A nanobody against a bacterial thioesterase domain-containing protein

The nanobody covers a patch of a bacterial thioesterase domain-containing protein where a helix lies beside several strands. The helix and strands offer nonpolar side chains, while the neighboring loops carry charged ones.

Target sequence: MAPGTLIENLGIEIVEIRDDALVGRMPVDHRSVQPAGVLHGGASVALAETLASWAGYLAVDRERFHVVGMEINANHLRPISSGWVIGTVTAINVGRRVHVWEIRIADEAGRLVCVSRCTLAVIEQRSTYATPDARA

Starting nanobody sequence: EVQLVESGGGVVQPGGSLRLSCAASGFTLGPYDPYWYRQAAGIERELIATILNDGNIFYVDSVKGRFTISRDNSENTMYLQMNSLRAEDTGLYYCARRKGFLGKDRYWGQGTLVTVSS

Structure prediction before any mutation:
């Protein structure tokens, strides 16, 4: 649960955690549509960024590192006006200092709505180097 | 050394309840995401529940509404409360700690057996 956040406001949920992917979904409703009544491209990007951030969070040693977004890009491929979009995040590259994640967002029939790449920076946590692993 | 020890399994009638525990040692549970898996005979282990450090909770559809995952970081322990148990819930229940989302580094317990039968 992430109360008082964009994640909550947009109704974003984790659907599945796999060894090589994370799957989430977001409803297409009044919170996420643009004036023409279709899913706002920015809402797709919010879902993509959320999934990439969760994937990065799961991928790092959180005692030593956290991740922050650096760049996200997206191609909006198909309109959708109702139901759910389902996003799947997978790794393009999970480096020690930089992650690149790919996010594919589809409708309930599996048709691509958006494809995105998100770059995360890997940042060291506050240092307490007198005792390595003291925080563990 | 990193260890996870499951307990609380047993034999129960359909509709019954069990509470599983997973005690962690050799590491502090707080910064890690604990996972529950189960394995029925002849089937691969399946992830059934996790509670992420940021508060997000996942359940597989077959247990949603019946099982509750929780953790107590002060006791370095996580729990799985299993209610309304069904015969298909029978299996060996493991807790796990993952290291890295895409890595295969996991620390497993030895499992605790849950048998649901009349």
């Amino acid at each position: 649960m992430a109360p008082g956040t964009l994640i909550e406001n947009l109704g974003i949920e984790i659907v599945e955690i796999r060894d090589d992917a994370l799957v989430g979904r977001m409803p297409v409703d009044h919170r996420s549509v643009q004036p023409a009544g279709v899913l706002h491209g920015g809402a797709s990007v919010a879902l993509a960024e959320t999934l990439a951030s969760w994937a990065g969070y799961l991928a790092v040693d959180r005692e030593r590192f956290h991740v922050v977004g650096m760049e996200i890009n997206a191609n909006h491929l198909r309109p959708i006006s109702s139901g759910w979009v389902i996003g799947t995040v997978t790794a393009i590259n999970v480096g020690r200092r930089v992650h690149v994640w790919e996010i594919r967002i589809a409708d309930e029939a599996g048709r691509l709505v958006c494809v995105s790449r998100c770059t995360l920076a890997v940042i060291e946590q506050r240092s307490t180097y007198a005792t390595p692993d003291a925080r563990a | 050394e990193v260890q996870l020890v499951e307990s609380g399994g047993g034999v129960v009638q359909p509709g019954g309840s069990l509470r599983l525990s997973c005690a962690a040692s050799g590491f502090t549970l707080g910064p890690y995401d604990p996972y529950w898996y189960r394995q029925a005979a002849g089937i691969e282990r399946e992830l059934i529940a996790t509670i992420l450090n940021d508060g997000n909770i996942f359940y597989v559809d077959s247990v949603k509404g019946r099982f509750t995952i929780s953790r107590d970081n002060s006791e370095n322990t996580m729990y799985l409360q299993m209610n309304s148990l069904r015969a298909e819930d029978t299996g060996l229940y493991y807790c796990a700690r993952r290291k890295g989302f895409l890595g295969k580094d996991r620390y497993w317990g030895q499992g605790t057996l849950v048998t649901v039968s009349s």

Residues are numbered sequentially along each chain, not by an antibody scheme. All structures and binding effects described here are computed, and none has been checked by experiment. Each mutant is made from the running best, initially the starting nanobody, and compared with it.

The mutant carrying D33E and F101L leaves predicted binding about the same. In the binder's CDR1 loop, Glu33 preserves the aspartate's hydrogen bond to target Tyr57 and salt bridge to target Arg62. In CDR3, Leu101 keeps a backbone hydrogen bond to target Leu58, but trades the phenylalanine's contacts with target Asp20 and Ala21 for Ala55 and Ala59. Both replacements conserve the original chemistry, and neither is kept.

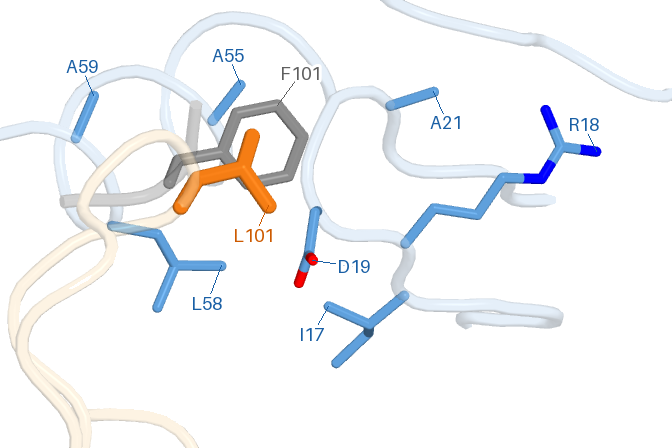
F101L near target Ala21, Ala55, Leu58 and Ala59, with the old side chain in gray, the new one in orange and target residues in blue. In every panel, a dashed line is a polar contact in that particular model; only those that persist from model to model count as bonds in the text.

G100H is expected to hurt binding. The binder's Gly100, in CDR3, only grazes target Leu58 and Ala59. The histidine version cannot be placed reliably, so its contacts offer no explanation, and glycine stays.

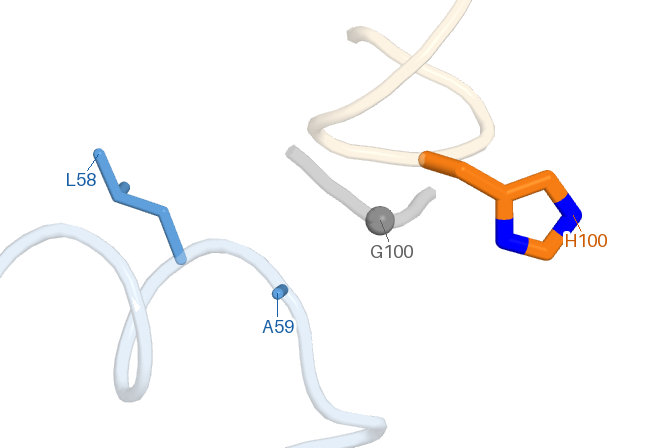
G100H beside target Leu58 and Ala59.

T28V makes no appreciable difference to the modelled interaction. Thr28 in CDR1 has no consistent contact with the target, and valine merely brushes target Glu63. The position seems peripheral, and the replacement is dropped.

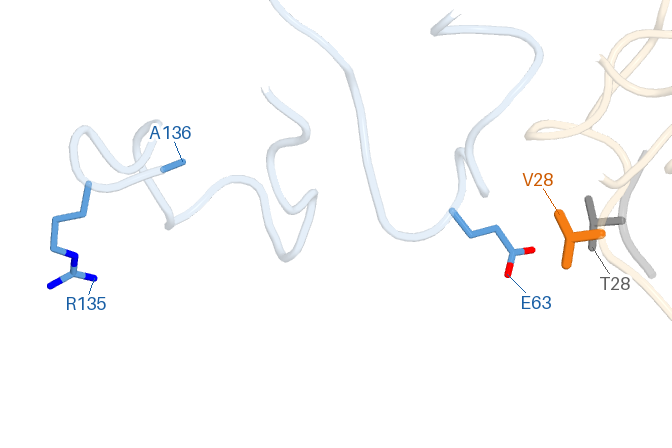
T28V with target Glu63, Arg135 and Ala136.

G100T and F101W together are predicted to strengthen binding. Binder Thr100 rests against target Ala59, Val60 and Asp61, where glycine offered almost nothing. The binder's new Trp101 retains the backbone bond to target Leu58 and contact with the target's own Trp101, while extending to target Ile17, Leu22, Ala55 and Ala59. It also hydrogen-bonds to the backbone of target Arg18. A larger ring system bearing an NH donor plausibly suits this nonpolar pocket with its polar rim.

The nanobody also shifts, bringing its Tyr37 to target Asp19 and its Leu52 to target Tyr57 and Leu58, while CDR1 gives up some contact with target Arg62 and Glu63. Neither replacement can be credited alone, and both enter the running best.

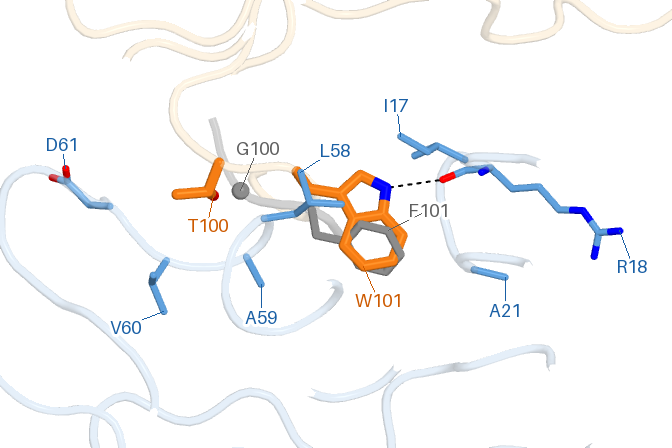
G100T and F101W among target Ile17, Arg18, Leu58, Ala59, Val60 and Asp61.

With T100H and G103S, expected affinity is essentially unchanged. Binder His100 covers the same residues as threonine and adds a hydrogen bond to the backbone of target Ala59, but binder Lys99 loses its salt bridge to target Glu63, perhaps offsetting the gain. Binder position 103 makes no lasting contact either way. The running best stands.

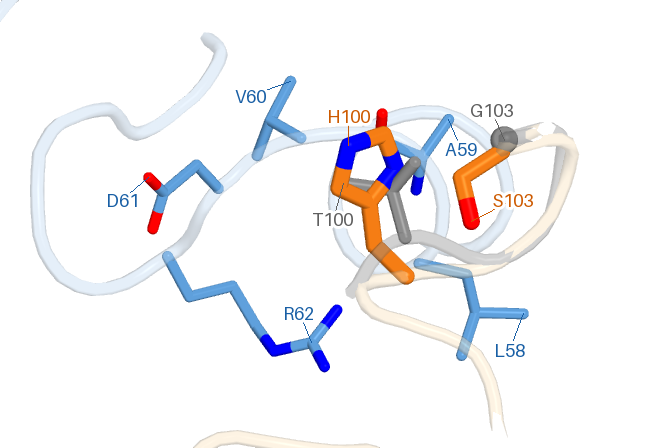
T100H and G103S with the target stretch from Leu58 to Arg62.

P31S is expected to enhance affinity. Pro31 in CDR1 now only skims target Glu63, whereas serine hydrogen-bonds to it. Unlike proline, serine can donate a hydrogen bond to a carboxylate, which probably explains the gain. Ser31 is carried forward.

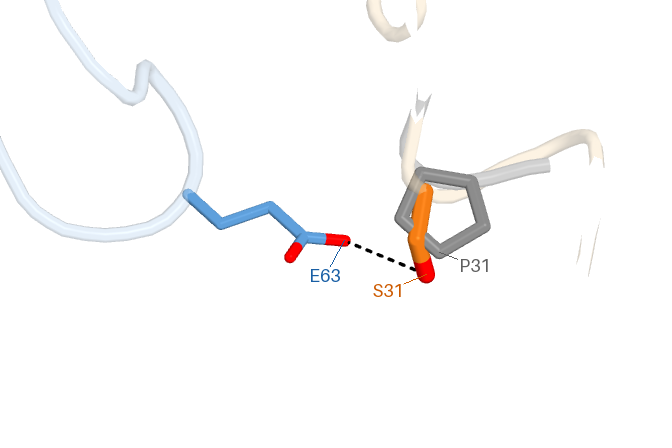
P31S beside target Glu63.

T100H, made alone on this new background, is predicted to weaken binding greatly. The histidine again bonds to the backbone of target Ala59 and lies against target Ala59 and Val60, but loses threonine's contact with target Asp61. That small difference does not readily explain so large a drop, given the neutral result alongside G103S. The binder keeps Thr100.

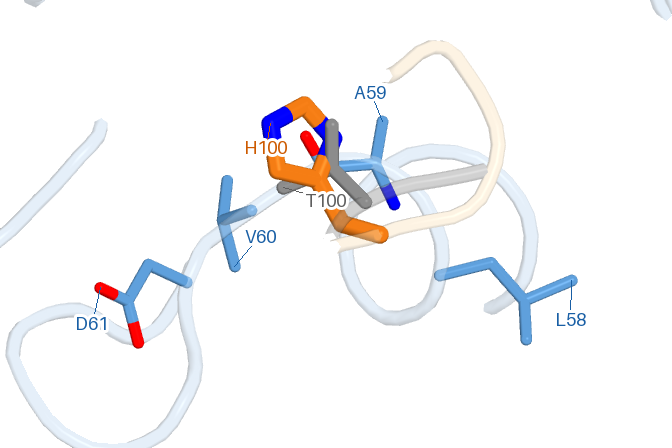
T100H with target Leu58, Ala59, Val60 and Asp61.

With P34M and T100V, the modelled interaction gets stronger. Binder Val100 meets target Ala59, Val60 and Asp61 as threonine did, and a methyl in place of the hydroxyl may better suit this partly nonpolar surface. Binder Leu102 gains contact with target Asp20, although some packing is lost elsewhere. Neither proline nor methionine at binder position 34 steadily touches the target, but an indirect effect on loop shape is possible, so the credit cannot be assigned. Both replacements join the running best.

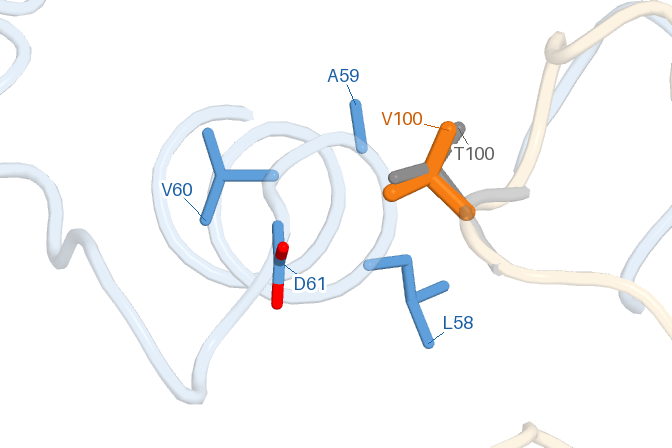
T100V with target Leu58, Ala59, Val60 and Asp61.

The D54G mutant is less likely to bind, by the model. Asp54 in CDR2 hydrogen-bonds to target Tyr57 and pairs with the positive charge of target Arg62, and glycine does neither. Binder Leu52 and Asn56 also lose their hold on that tyrosine, suggesting that the aspartate helps seat the whole loop. It is retained.

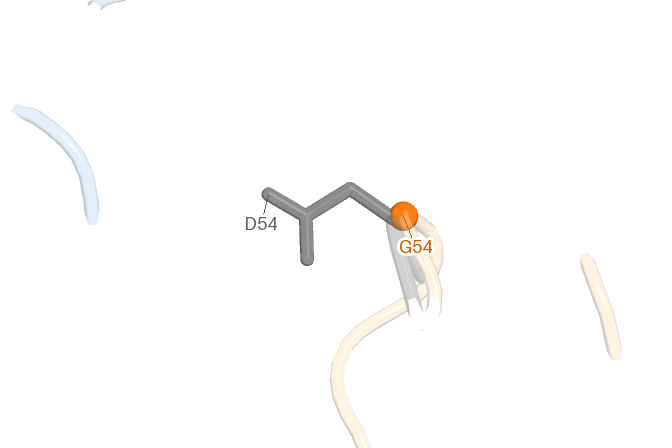
D54G, with the old binder laid onto the new pose and no target residue near enough to draw.

Combining R98I with W101Y is expected to reduce affinity. Binder position 98 has only glancing contact with target Asp19 before and after. Binder Tyr101 finds backbone hydrogen bonds to target Asp19, Leu22 and Val89, but abandons tryptophan's bonds to target Arg18 and Leu58. The nanobody shifts, and its Val100 leaves target Ala59 and Val60. The new bonds apparently do not repay these losses, and the pair is discarded.

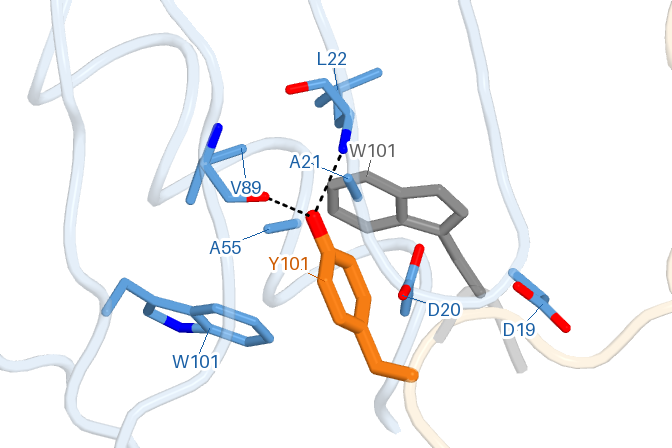
W101Y near target Asp19, Leu22, Val89 and Trp101, with the old binder laid onto the new pose.

N56T with V100G makes the modelled interaction much weaker. Binder Thr56 preserves asparagine's hydrogen bond to target Tyr57 and adds packing there. Binder Gly100, however, loses valine's contacts with target Ala59, Val60 and Asp61, and its CDR3 neighbors lose contacts too. A missing side chain and a more flexible loop are the likelier cause, though the pair does not isolate them. Neither replacement is kept.

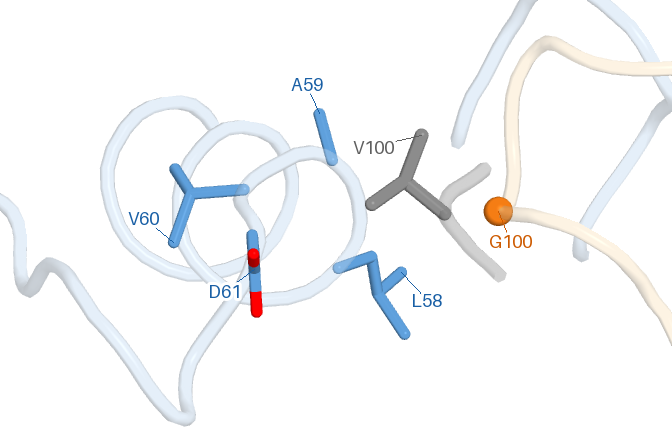
V100G with target Leu58, Ala59, Val60 and Asp61.

T50I and L102F are expected to hurt binding badly. Binder Ile50 presses against target Ile17, which threonine hardly reached. Binder Phe102 stays against target Trp101 but exchanges leucine's contact with target Asp20 for Ala59, Ala91 and Val94. Added nonpolar contact would ordinarily look favorable, so the contacts leave this result unexplained. The running best is unchanged.

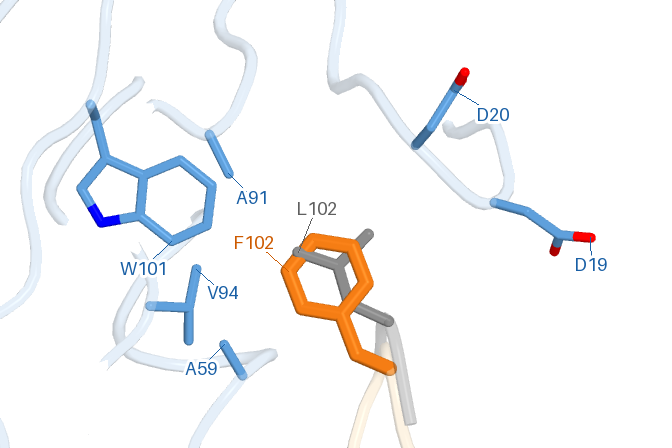
L102F among target Asp20, Ala59, Ala91, Val94 and Trp101.

The mutant with N53L and W101Y is far less likely to bind, by the model. Binder position 53 remains at the fringe, near target Arg62. Binder Tyr101 keeps the bonds to the backbone of target Arg18 and Leu58 this time, but lacks tryptophan's packing with target Ala55, Ala59 and Trp101. CDR2 also loses hydrogen bonds to target Tyr57. Either replacement could be responsible, and both are dropped.

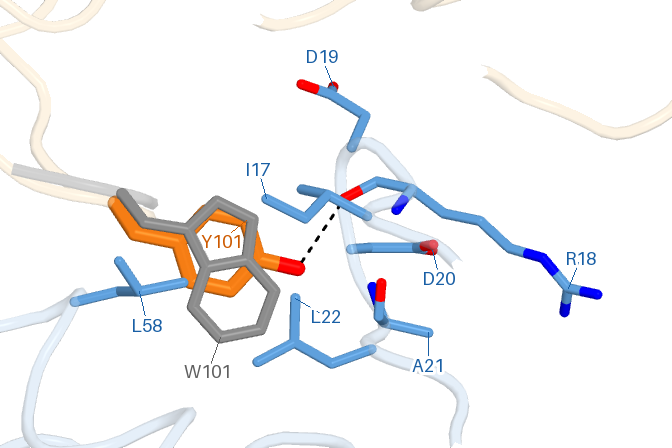
W101Y among target Ile17, Arg18, Asp19, Ala21, Leu22 and Leu58.

N53D plus W101F is predicted to weaken binding sharply. Binder Asp53 turns a faint contact with target Arg62 into a salt bridge. Binder Phe101, though, no longer reaches target Ile17, Leu22 or Ala55 and has no side-chain donor for the backbone of target Arg18. Poorer filling of the pocket may outweigh the new charge pair, and the mutant is set aside.

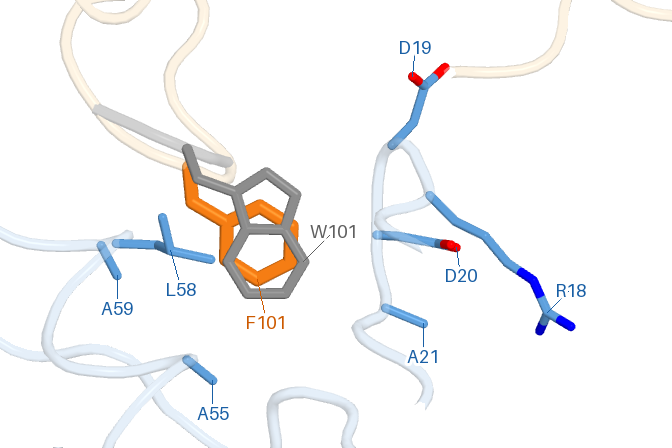
W101F among target Arg18, Asp20, Ala21, Ala55, Leu58 and Ala59.

N56A and V100N are expected to reduce affinity greatly. Binder Ala56 cannot make asparagine's hydrogen bond to target Tyr57, and the polar Asn100 keeps target Ala59 but lets go of target Val60 and Asp61. Both losses may contribute, and neither replacement is adopted.

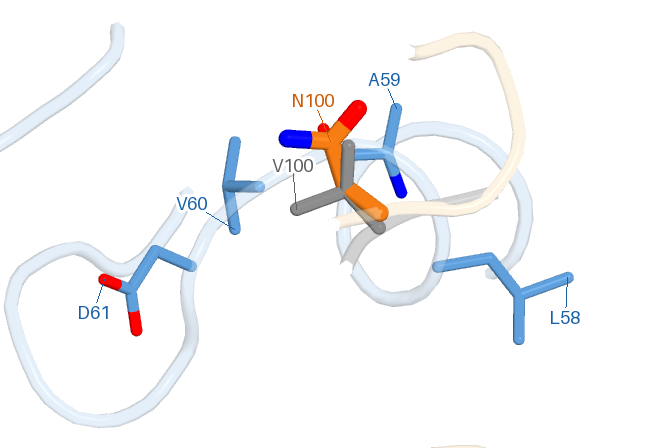
V100N with target Leu58, Ala59, Val60 and Asp61.

The best design overall carries P31S, P34M, G100V and F101W. It is predicted to bind far more strongly than the starting nanobody, and its interface is modelled with confidence.

Final sequence: EVQLVESGGGVVQPGGSLRLSCAASGFTLGSYDMYWYRQAAGIERELIATILNDGNIFYVDSVKGRFTISRDNSENTMYLQMNSLRAEDTGLYYCARRKVWLGKDRYWGQGTLVTVSS

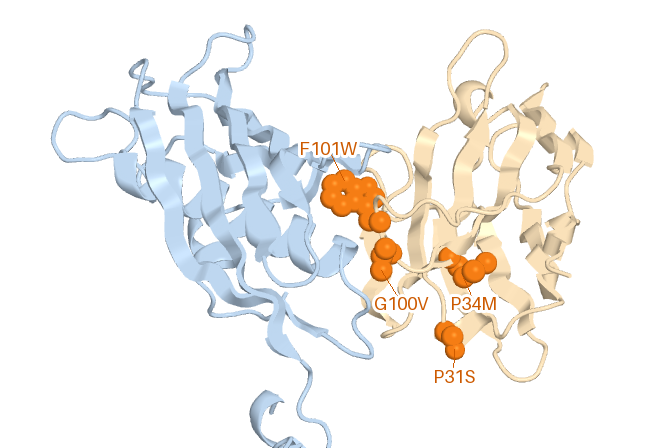
The final complex, with the target in pale blue, the binder in pale orange and side chains that differ from the start as orange spheres.

Against this target, the predictions favor a CDR3 built around tryptophan at binder position 101, spanning the pocket between strands and helix while hydrogen-bonding to the target backbone. Beside it they favor a compact, branched residue such as valine at 100 and leucine at 102, with binder Lys99 and Arg106 pairing with target Glu63 and Asp19.

Elsewhere on the binder, they favor a small hydrogen-bond donor at 31, acidic side chains at 33 and 54 facing target Arg62, and hydrogen-bonding groups at 54 and 56 for target Tyr57. Binder Leu52 and Phe58 supply nonpolar contact with the helix and a strand. The predictions disfavor glycine at 54 and, in most settings tried, histidine at 100. Paired replacements also argue, less directly, against glycine or asparagine at 100, smaller rings at 101, and added bulk at 50 and 102 together.